# Designing a minibinder for a nitroreductase family protein

The target is a nitroreductase family protein from unclassified Lentisphaerota.

Target sequence: MKALQALTERRTIRLFQQRPVADADLATVINAARVTSCASNLQPLRYIAIRTQPLVDQVLAETAWAALVAPKRTPVPGKTAPAAFIAVIAPADAKPITYADAGAAIQSMQTAAWTLGLGCCWIGSLKRENLQKLLNLTPEKQTLFLLAIGYPAEQPVSEDVAGDASIAYYLDDANRLHVPKIRLEDLVDWR

Starting binder: MLTEEQEDEMIKLIEEAQSILIDMIKYVRKNSGDEEIIKKLRKANRKLAKIYHMFYNGGEVVDFN

Predicted structure:
């Protein structure tokens, strides 16, 4: 799959096949984060690959998913759970620029995963203190975000909308998630 | 201070209310398509979504799509 195709076709996936992801594929995904743009090349981020079923289920319990359609896009252990999580670890005193680094890293991982036939969900709604204990993090570290990864069990779509239209994501009659994206002409001021 | 058991019950109640609202939005969209009713149902759902996320991220809904 060509890079442009992956960047434009990738969708967040929140329901997964109960099919494991190979460690080599997880490593390929994390390697994309490793080499992405990073402020002053400081590389403050670290990654924990979580792929054993008991730990995946424990991490899942500490997360909230698509709020506007909850619980219809909240994975269920043993049925729709992700195969793995990648925890994005940052210093406990992460600065605004560290969040930009995390955004670049996570988008690189999501794109790389898509080229391997994997879907992801980028999660910021998490019980941070519980994850601190569960992942045995020292006090100078924190889980900034989680990235859920697995083989997709849903087919969400984007749809182009006018800049003043509703951008609320929703489920259609076939239980497919639709994600409105403001059309390009309403986002760009050509100079 | 809520107990863990009380938090779990509140999360369940919120999920049930949201499920009802989502089904109502689907129904209105399929039958009349009345945008004003859909807007009101979505507004109620967003308030529930915010309360739901108070158990995770201080009420800020952080969904990446």
């Amino acid at each position: 799959m060509k890079a442009l195709q992956a960047l434009t076709e990738r969708r967040t996936i929140r329901l997964f096949q109960q099919r494991p992801v190979a460690d080599a594929d997880l490593a390929t995904v994390i390697n994309a984060a490793r080499v992405t743009s990073c402020a002053s090349n400081l590389q403050p981020l670290r990654y924990i690959a979580i792929r054993t079923q008991p730990l995946v289920d424990q991490v899942l319990a500490e997360t909230a998913w698509a709020a506007l359609v909850a619980p219809k896009r909240t994975p269920v252990p043993g049925k729709t759970a992700p195969a793995a999580f990648i925890a994005v670890i940052a210093p406990a005193d992460a600065k605004p620029i560290t969040y930009a680094d995390a955004g670049a890293a996570i988008q690189s991982m999501q794109t790389a995963a898509w080229t391997l036939g994997l879907g992801c969900c980028w999660i910021g709604s998490l019980k941070r203190e519980n994850l601190q204990k569960l992942l045995n993090l020292t006090p100078e570290k924190q889980t900034l975000f989680l990235l859920a990864i697995g083989y997709p069990a849903e087919q969400p779509v984007s749809e182009d909308v006018a800049g003043d239209a509703s951008i609320a994501y929703y489920l259609d009659d076939a239980n497919r998630l639709h994600v409105p994206k403001i059309r390009l002409e309403d986002l760009v001021d050509w100079r | 201070m809520l107990t863990e058991e009380q938090e779990d019950e509140m999360i369940k109640l919120i999920e049930e209310a949201q499920s009802i609202l989502i089904d109502m939005i689907k129904y209105v969209r399929k039958n009349s398509g009345d945008e004003e009713i859909i807007k009101k149902l979505r507004k109620a759902n967003r308030k529930l979504a915010k309360i739901y996320h108070m158990f995770y991220n201080g009420g800020e809904v952080v969904d990446f799509n």

All structures and binding effects here are computed rather than measured, and may be mistaken.

## 1. D23E, R42K, E60D, F64H

Binder D23, in helix 1, forms a salt bridge with target K72, while R42 and E60 only graze the target. In the binder's tail, F64 packs against target W122 and F145. What do these substitutions mean for target engagement?

Result: Probably weaker engagement. The mutant has no reliable pose. F64H puts a polar ring against aromatic partners and is a plausible cause, though it is not isolated.

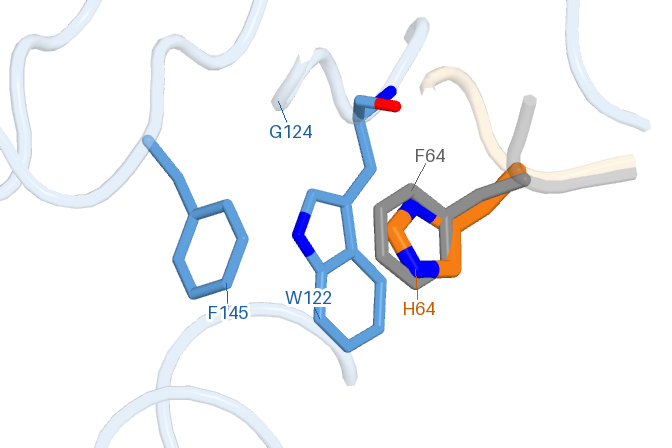
F64H beside target W122 and F145, with the old side chain gray, the new one orange and target residues blue. In every panel, a dashed line is a polar contact in that particular model; the description keeps to bonds found in a majority of the models.

## 2. Y56R

Binder Y56, just past helix 2, lies against target stretches E62–A64 and S125–K127. How would you rate arginine here?

Result: Harmful to binding, most likely. The model cannot place this mutant with confidence. A flexible, charged chain probably replaces the broad ring poorly.

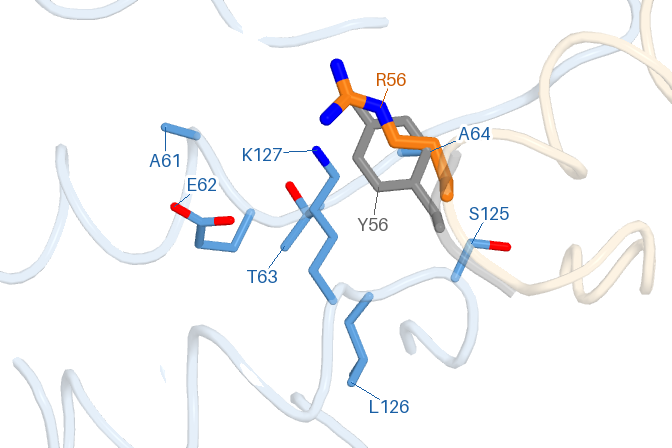
Y56R with target E62–A64 and S125–K127.

## 3. Q18L, I22T, H53Y, N65D

Binder Q18 hydrogen-bonds to target A67's backbone, and I22 rests on target V69 and K72. Binder H53 meets target A67 and S125, while terminal N65 hydrogen-bonds to target R14. What happens to predicted binding?

Result: Improvement, and a large one. This becomes the working design. L18 packs against target A67 and A70, and T22 hydrogen-bonds to target L68's backbone. Y53 covers target A64, A67 and S125 and bonds to A67's backbone. D65 forms salt bridges with target R11 and R14. Better charge pairing and packing may both help, but no substitution can be credited individually.

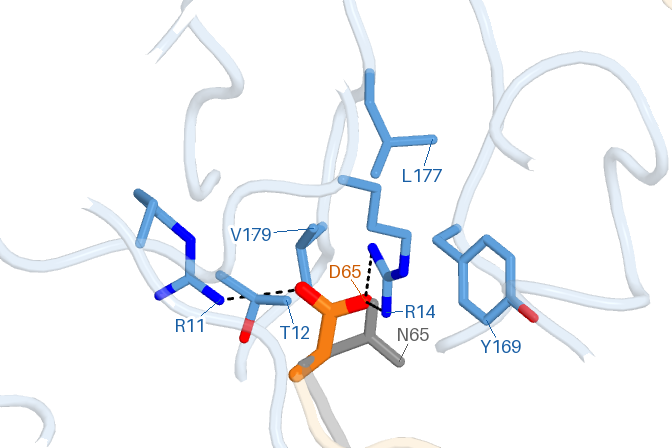
N65D with target R11, R14 and V179.

## 4. D8S, I11L, A49V, Y56R

Binder D8 and I11 brush target K127, A49 in helix 2 sits against target A67, and Y56 spans its two target stretches. Does this mutant make a better binder?

Result: No, a far worse one by prediction. No dependable pose emerges. Y56R was already unfavorable alone, and valine may add crowding at 49.

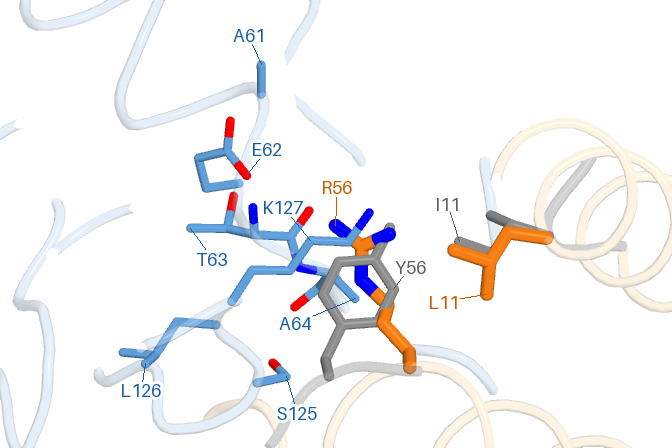
Y56R and I11L, laid onto the earlier design's pose, near target A64 and K127.

## 5. V62G

In the working design, binder V62 pairs its backbone with those of target G124 and S125. How would glycine change the interaction?

Result: It is expected to strengthen it, and V62G joins the working design. The pairing survives and no new contact explains the gain. Glycine may let the tail settle with less strain.

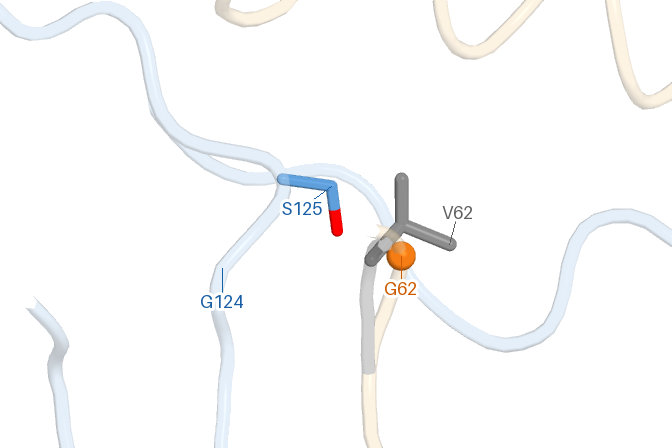
V62G beside target G124 and S125.

## 6. F64I

Binder F64 makes backbone hydrogen bonds to target T12 and W122, and its ring touches W122 and F145. Is there any binding penalty from isoleucine?

Result: Yes, a predicted penalty. I64 keeps the backbone bonds and packs against target W122, but loses F145. Although binder D65 gains contact with target T12, the shorter side chain probably underfills this aromatic site.

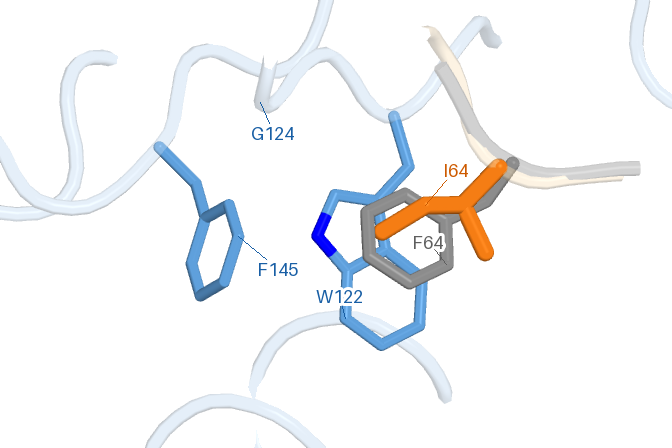
F64I with target W122 and F145.

## 7. L18F, K26L, R46K, V61A

Binder L18 touches target A70, K26 touches target L171, and R46 skims target L68. Binder V61 packs against target G124. What follows for engagement?

Result: Probably weaker engagement. F18 adds target A67 and L26 retains L171, but A61 loses the G124 packing. Binder S19 and T22 also give up their earlier hydrogen bonds, though T22 finds another. Helix 1 may sit less well.

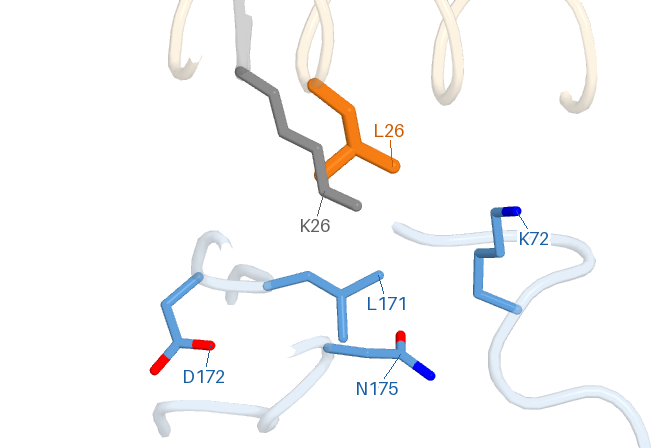
K26L near target K72 and L171.

## 8. R29K, N45Q, N57L, G62K

Binder R29 rests on target Y170, and G62 pairs with target G124 and S125. Binder N45 hydrogen-bonds to the target backbone at L68, as N57 does at L126 and R128. How does this combination rate?

Result: Very harmful, most likely. The pose becomes uncertain. Leucine cannot make N57's side-chain hydrogen bonds and lysine may crowd position 62, but the causes cannot be separated.

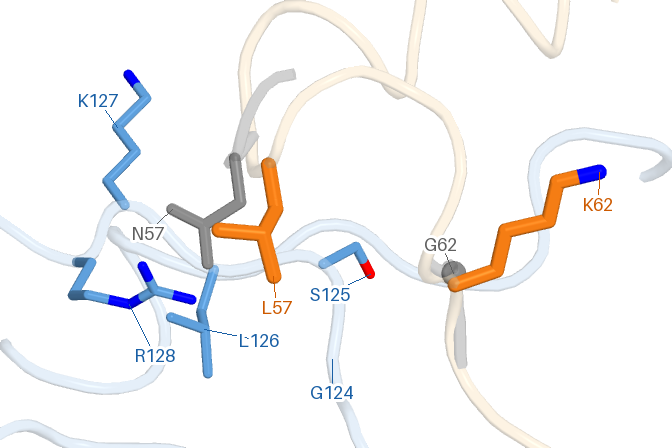
N57L and G62K along target G124–R128.

## 9. E15Q, L18I, K30E, D63N

Binder E15, L18 and K30 touch target P71, A70 and D173, respectively. Binder D63 now forms a salt bridge with target R14. Which word describes the predicted effect on binding?

Result: Decline, a steep one. N63 makes hydrogen bonds but no salt bridge, and E30 puts negative charge beside target D173. Both changes could hurt, despite a new bridge from binder K26 to D173. Binder S19 also loses its hydrogen bonds.

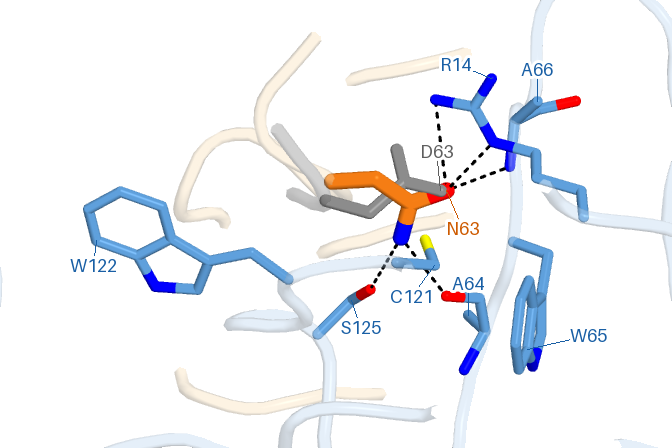
D63N with target R14, W65 and S125.

## 10. I11L, N45G, Y52F, F64H

Binder I11 is peripheral, N45 bonds to target L68, Y52 covers target A64, A67 and A70, and F64 meets target W122 and F145. Do these substitutions improve the binder?

Result: No, it is predicted to be much worse. G45 loses the hydrogen bond, F52 retains only target A64, and H64 loses target F145, as isoleucine did. These losses probably add up.

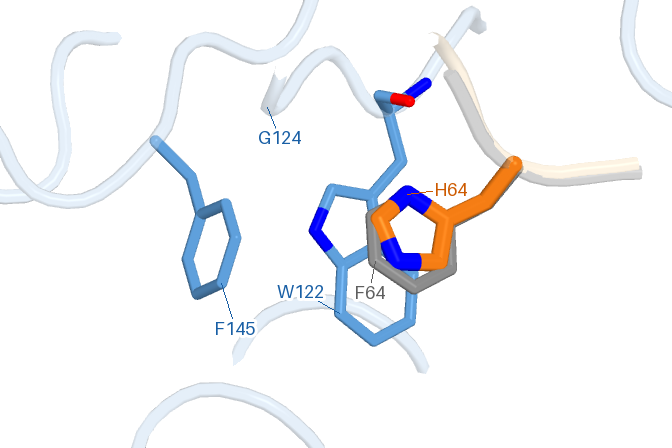
F64H with target W122 and F145.

## 11. L18V, Y52R, Y56N, V61S

Binder L18 and Y52 both touch target A70, Y56 reaches from target E62 to K127, and V61 rests on target G124. How would the interaction change?

Result: It would likely weaken greatly. No convincing pose is found. Replacing both tyrosine rings with polar side chains plausibly removes much of the packing.

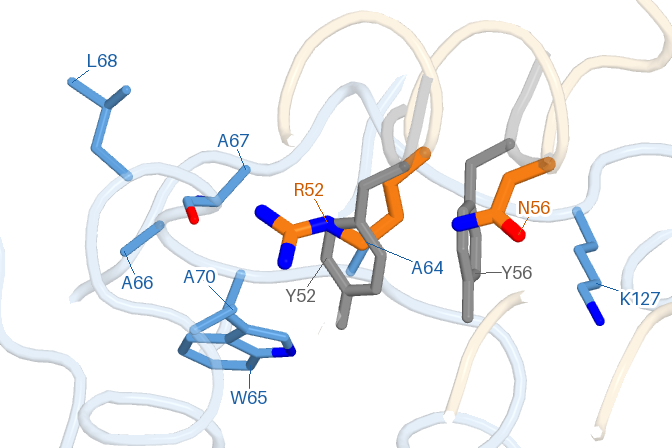
Y56N and Y52R, laid onto the earlier design's pose, near target A64, A67 and K127.

## 12. S19D, R29M, Y56Q, G62S

Binder S19 hydrogen-bonds to target A70 and K72, and R29 touches target Y170. Y56 supplies broad packing and G62 backbone pairing. Does this mutant carry a binding penalty?

Result: Yes, a heavy one in the model. D19 gains a salt bridge to target K72 and S62 adds contacts, but Q56 touches only target A64. The lost ring may outweigh those gains.

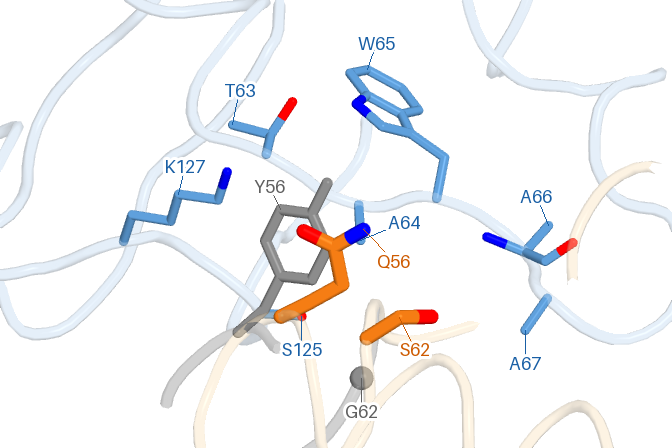
Y56Q and G62S near target A64, W65 and S125.

## 13. E15R, L18T, Y56F, D65Y

Binder E15 and L18 touch target P71 and A70, Y56 bridges its two target stretches, and D65 pairs with target R11 and R14. What would you predict for engagement?

Result: Probably much weaker engagement. F56 keeps all of tyrosine's partners, so the cause may lie elsewhere. Y65 loses the salt bridges, and helix 1 loses contacts with target K72.

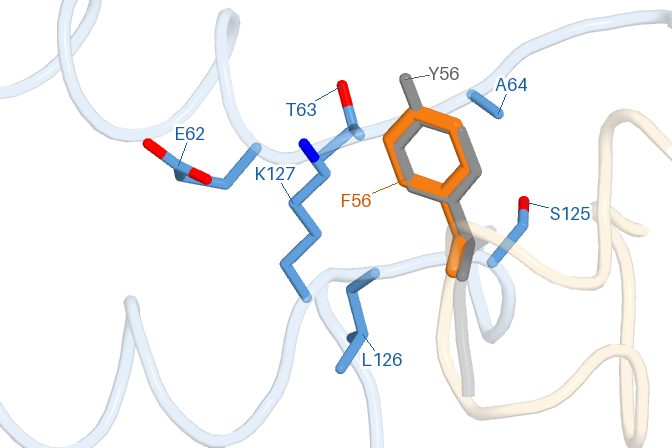
Y56F with target E62–A64 and S125–K127.

## 14. Y56E

Binder Y56 has both target E62 and K127 among its packing partners. How does glutamate rate here?

Result: Strongly harmful, most likely. E56 touches only target A64 and K127, without a salt bridge. With both arginine and glutamate unfavorable alone, the site appears to prefer a ring to either charge.

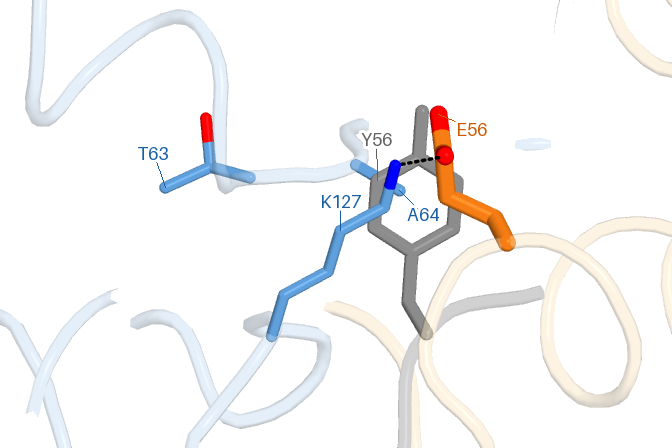
Y56E near target A64 and K127, with the old binder laid onto the new pose.

## 15. A49L, N57D, G62L, F64Y

Binder A49 meets target A67, N57 and G62 bond to the target backbone, and F64 lies against target W122 and F145. What verdict sums up the expected change in binding?

Result: Decline, and a sharp one. The mutant cannot be placed reliably. Added bulk at 49, 62 or 64 could obstruct docking, and D57 loses the amide that donates hydrogen bonds.

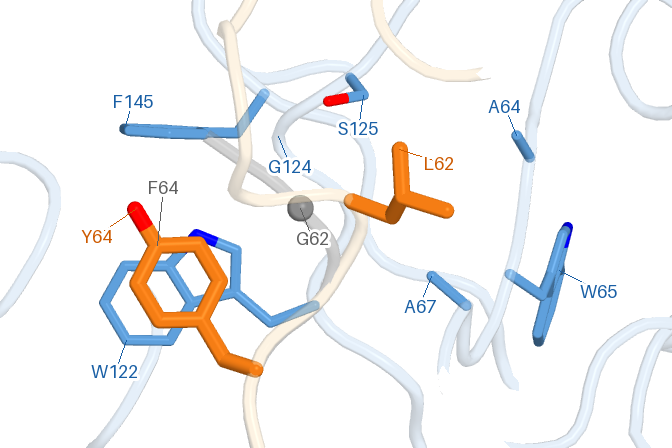
F64Y and G62L near target W122, G124 and F145.

## 16. A49L

Binder A49 packs against target A67 with just a methyl group. Does leucine alone make a better binder?

Result: No, the prediction is far worse. The pose is again unresolved, suggesting too little room for leucine. This substitution could by itself explain the previous outcome.

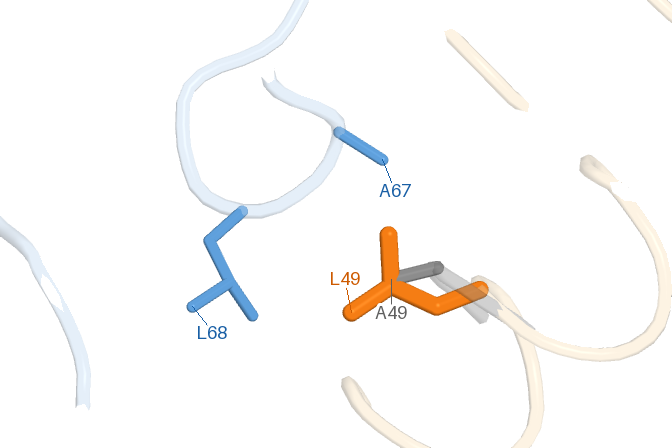
A49L beside target A67 and L68.

## 17. T22V, R29M, N57F, D65R

Binder T22 and N57 hydrogen-bond to the target backbone, R29 touches target Y170, and D65 pairs with target R11 and R14. What would these substitutions do to the interaction?

Result: They are expected to weaken it severely. No trustworthy pose remains. R65 probably repels the target arginines, while V22 and F57 lack hydrogen-bonding side chains, though none is tested alone.

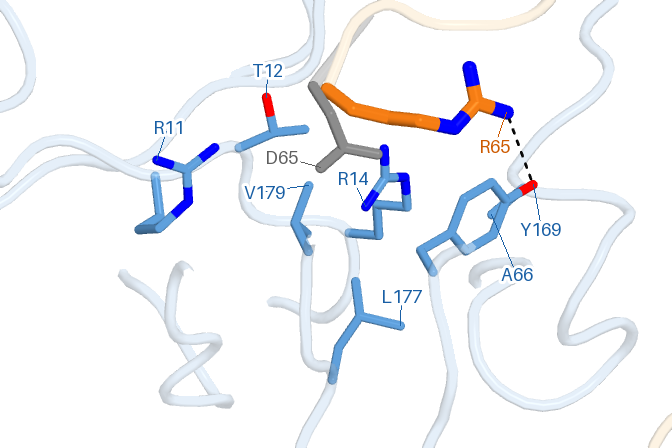
D65R near target R11 and R14.

## What this target wants

The best design is mutant 5, carrying Q18L, I22T, H53Y, V62G and N65D. It has a confidently modelled interface and is predicted to bind far better than the start.

Final binder: MLTEEQEDEMIKLIEEALSILTDMIKYVRKNSGDEEIIKKLRKANRKLAKIYYMFYNGGEVGDFD

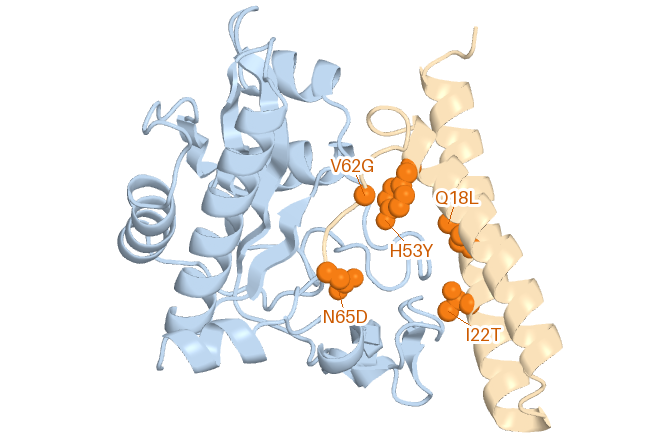
The final complex, with the target pale blue, the binder pale orange and side chains that differ from the start as orange spheres.

Single substitutions give the clearest lessons. The predictions favor a small alanine at binder 49 against target A67, tyrosine at 56 across target E62–A64 and S125–K127, glycine at 62 beside target G124, and phenylalanine at 64 reaching target W122 and F145.

Combined substitutions suggest, less firmly, keeping aspartates at binder 63 and 65 for the target's R11/R14 patch, and leucine at 18 and tyrosines at 52 and 53 over its A64–A70 loop. They also favor S19, T22, N45 and N57 as hydrogen-bond partners for the target backbone.

The predictions argue against bulk at binder 49, charge at 56 and a smaller side chain at 64. More tentatively, they disfavor long side chains at 62 and like charges facing target R14 or D173.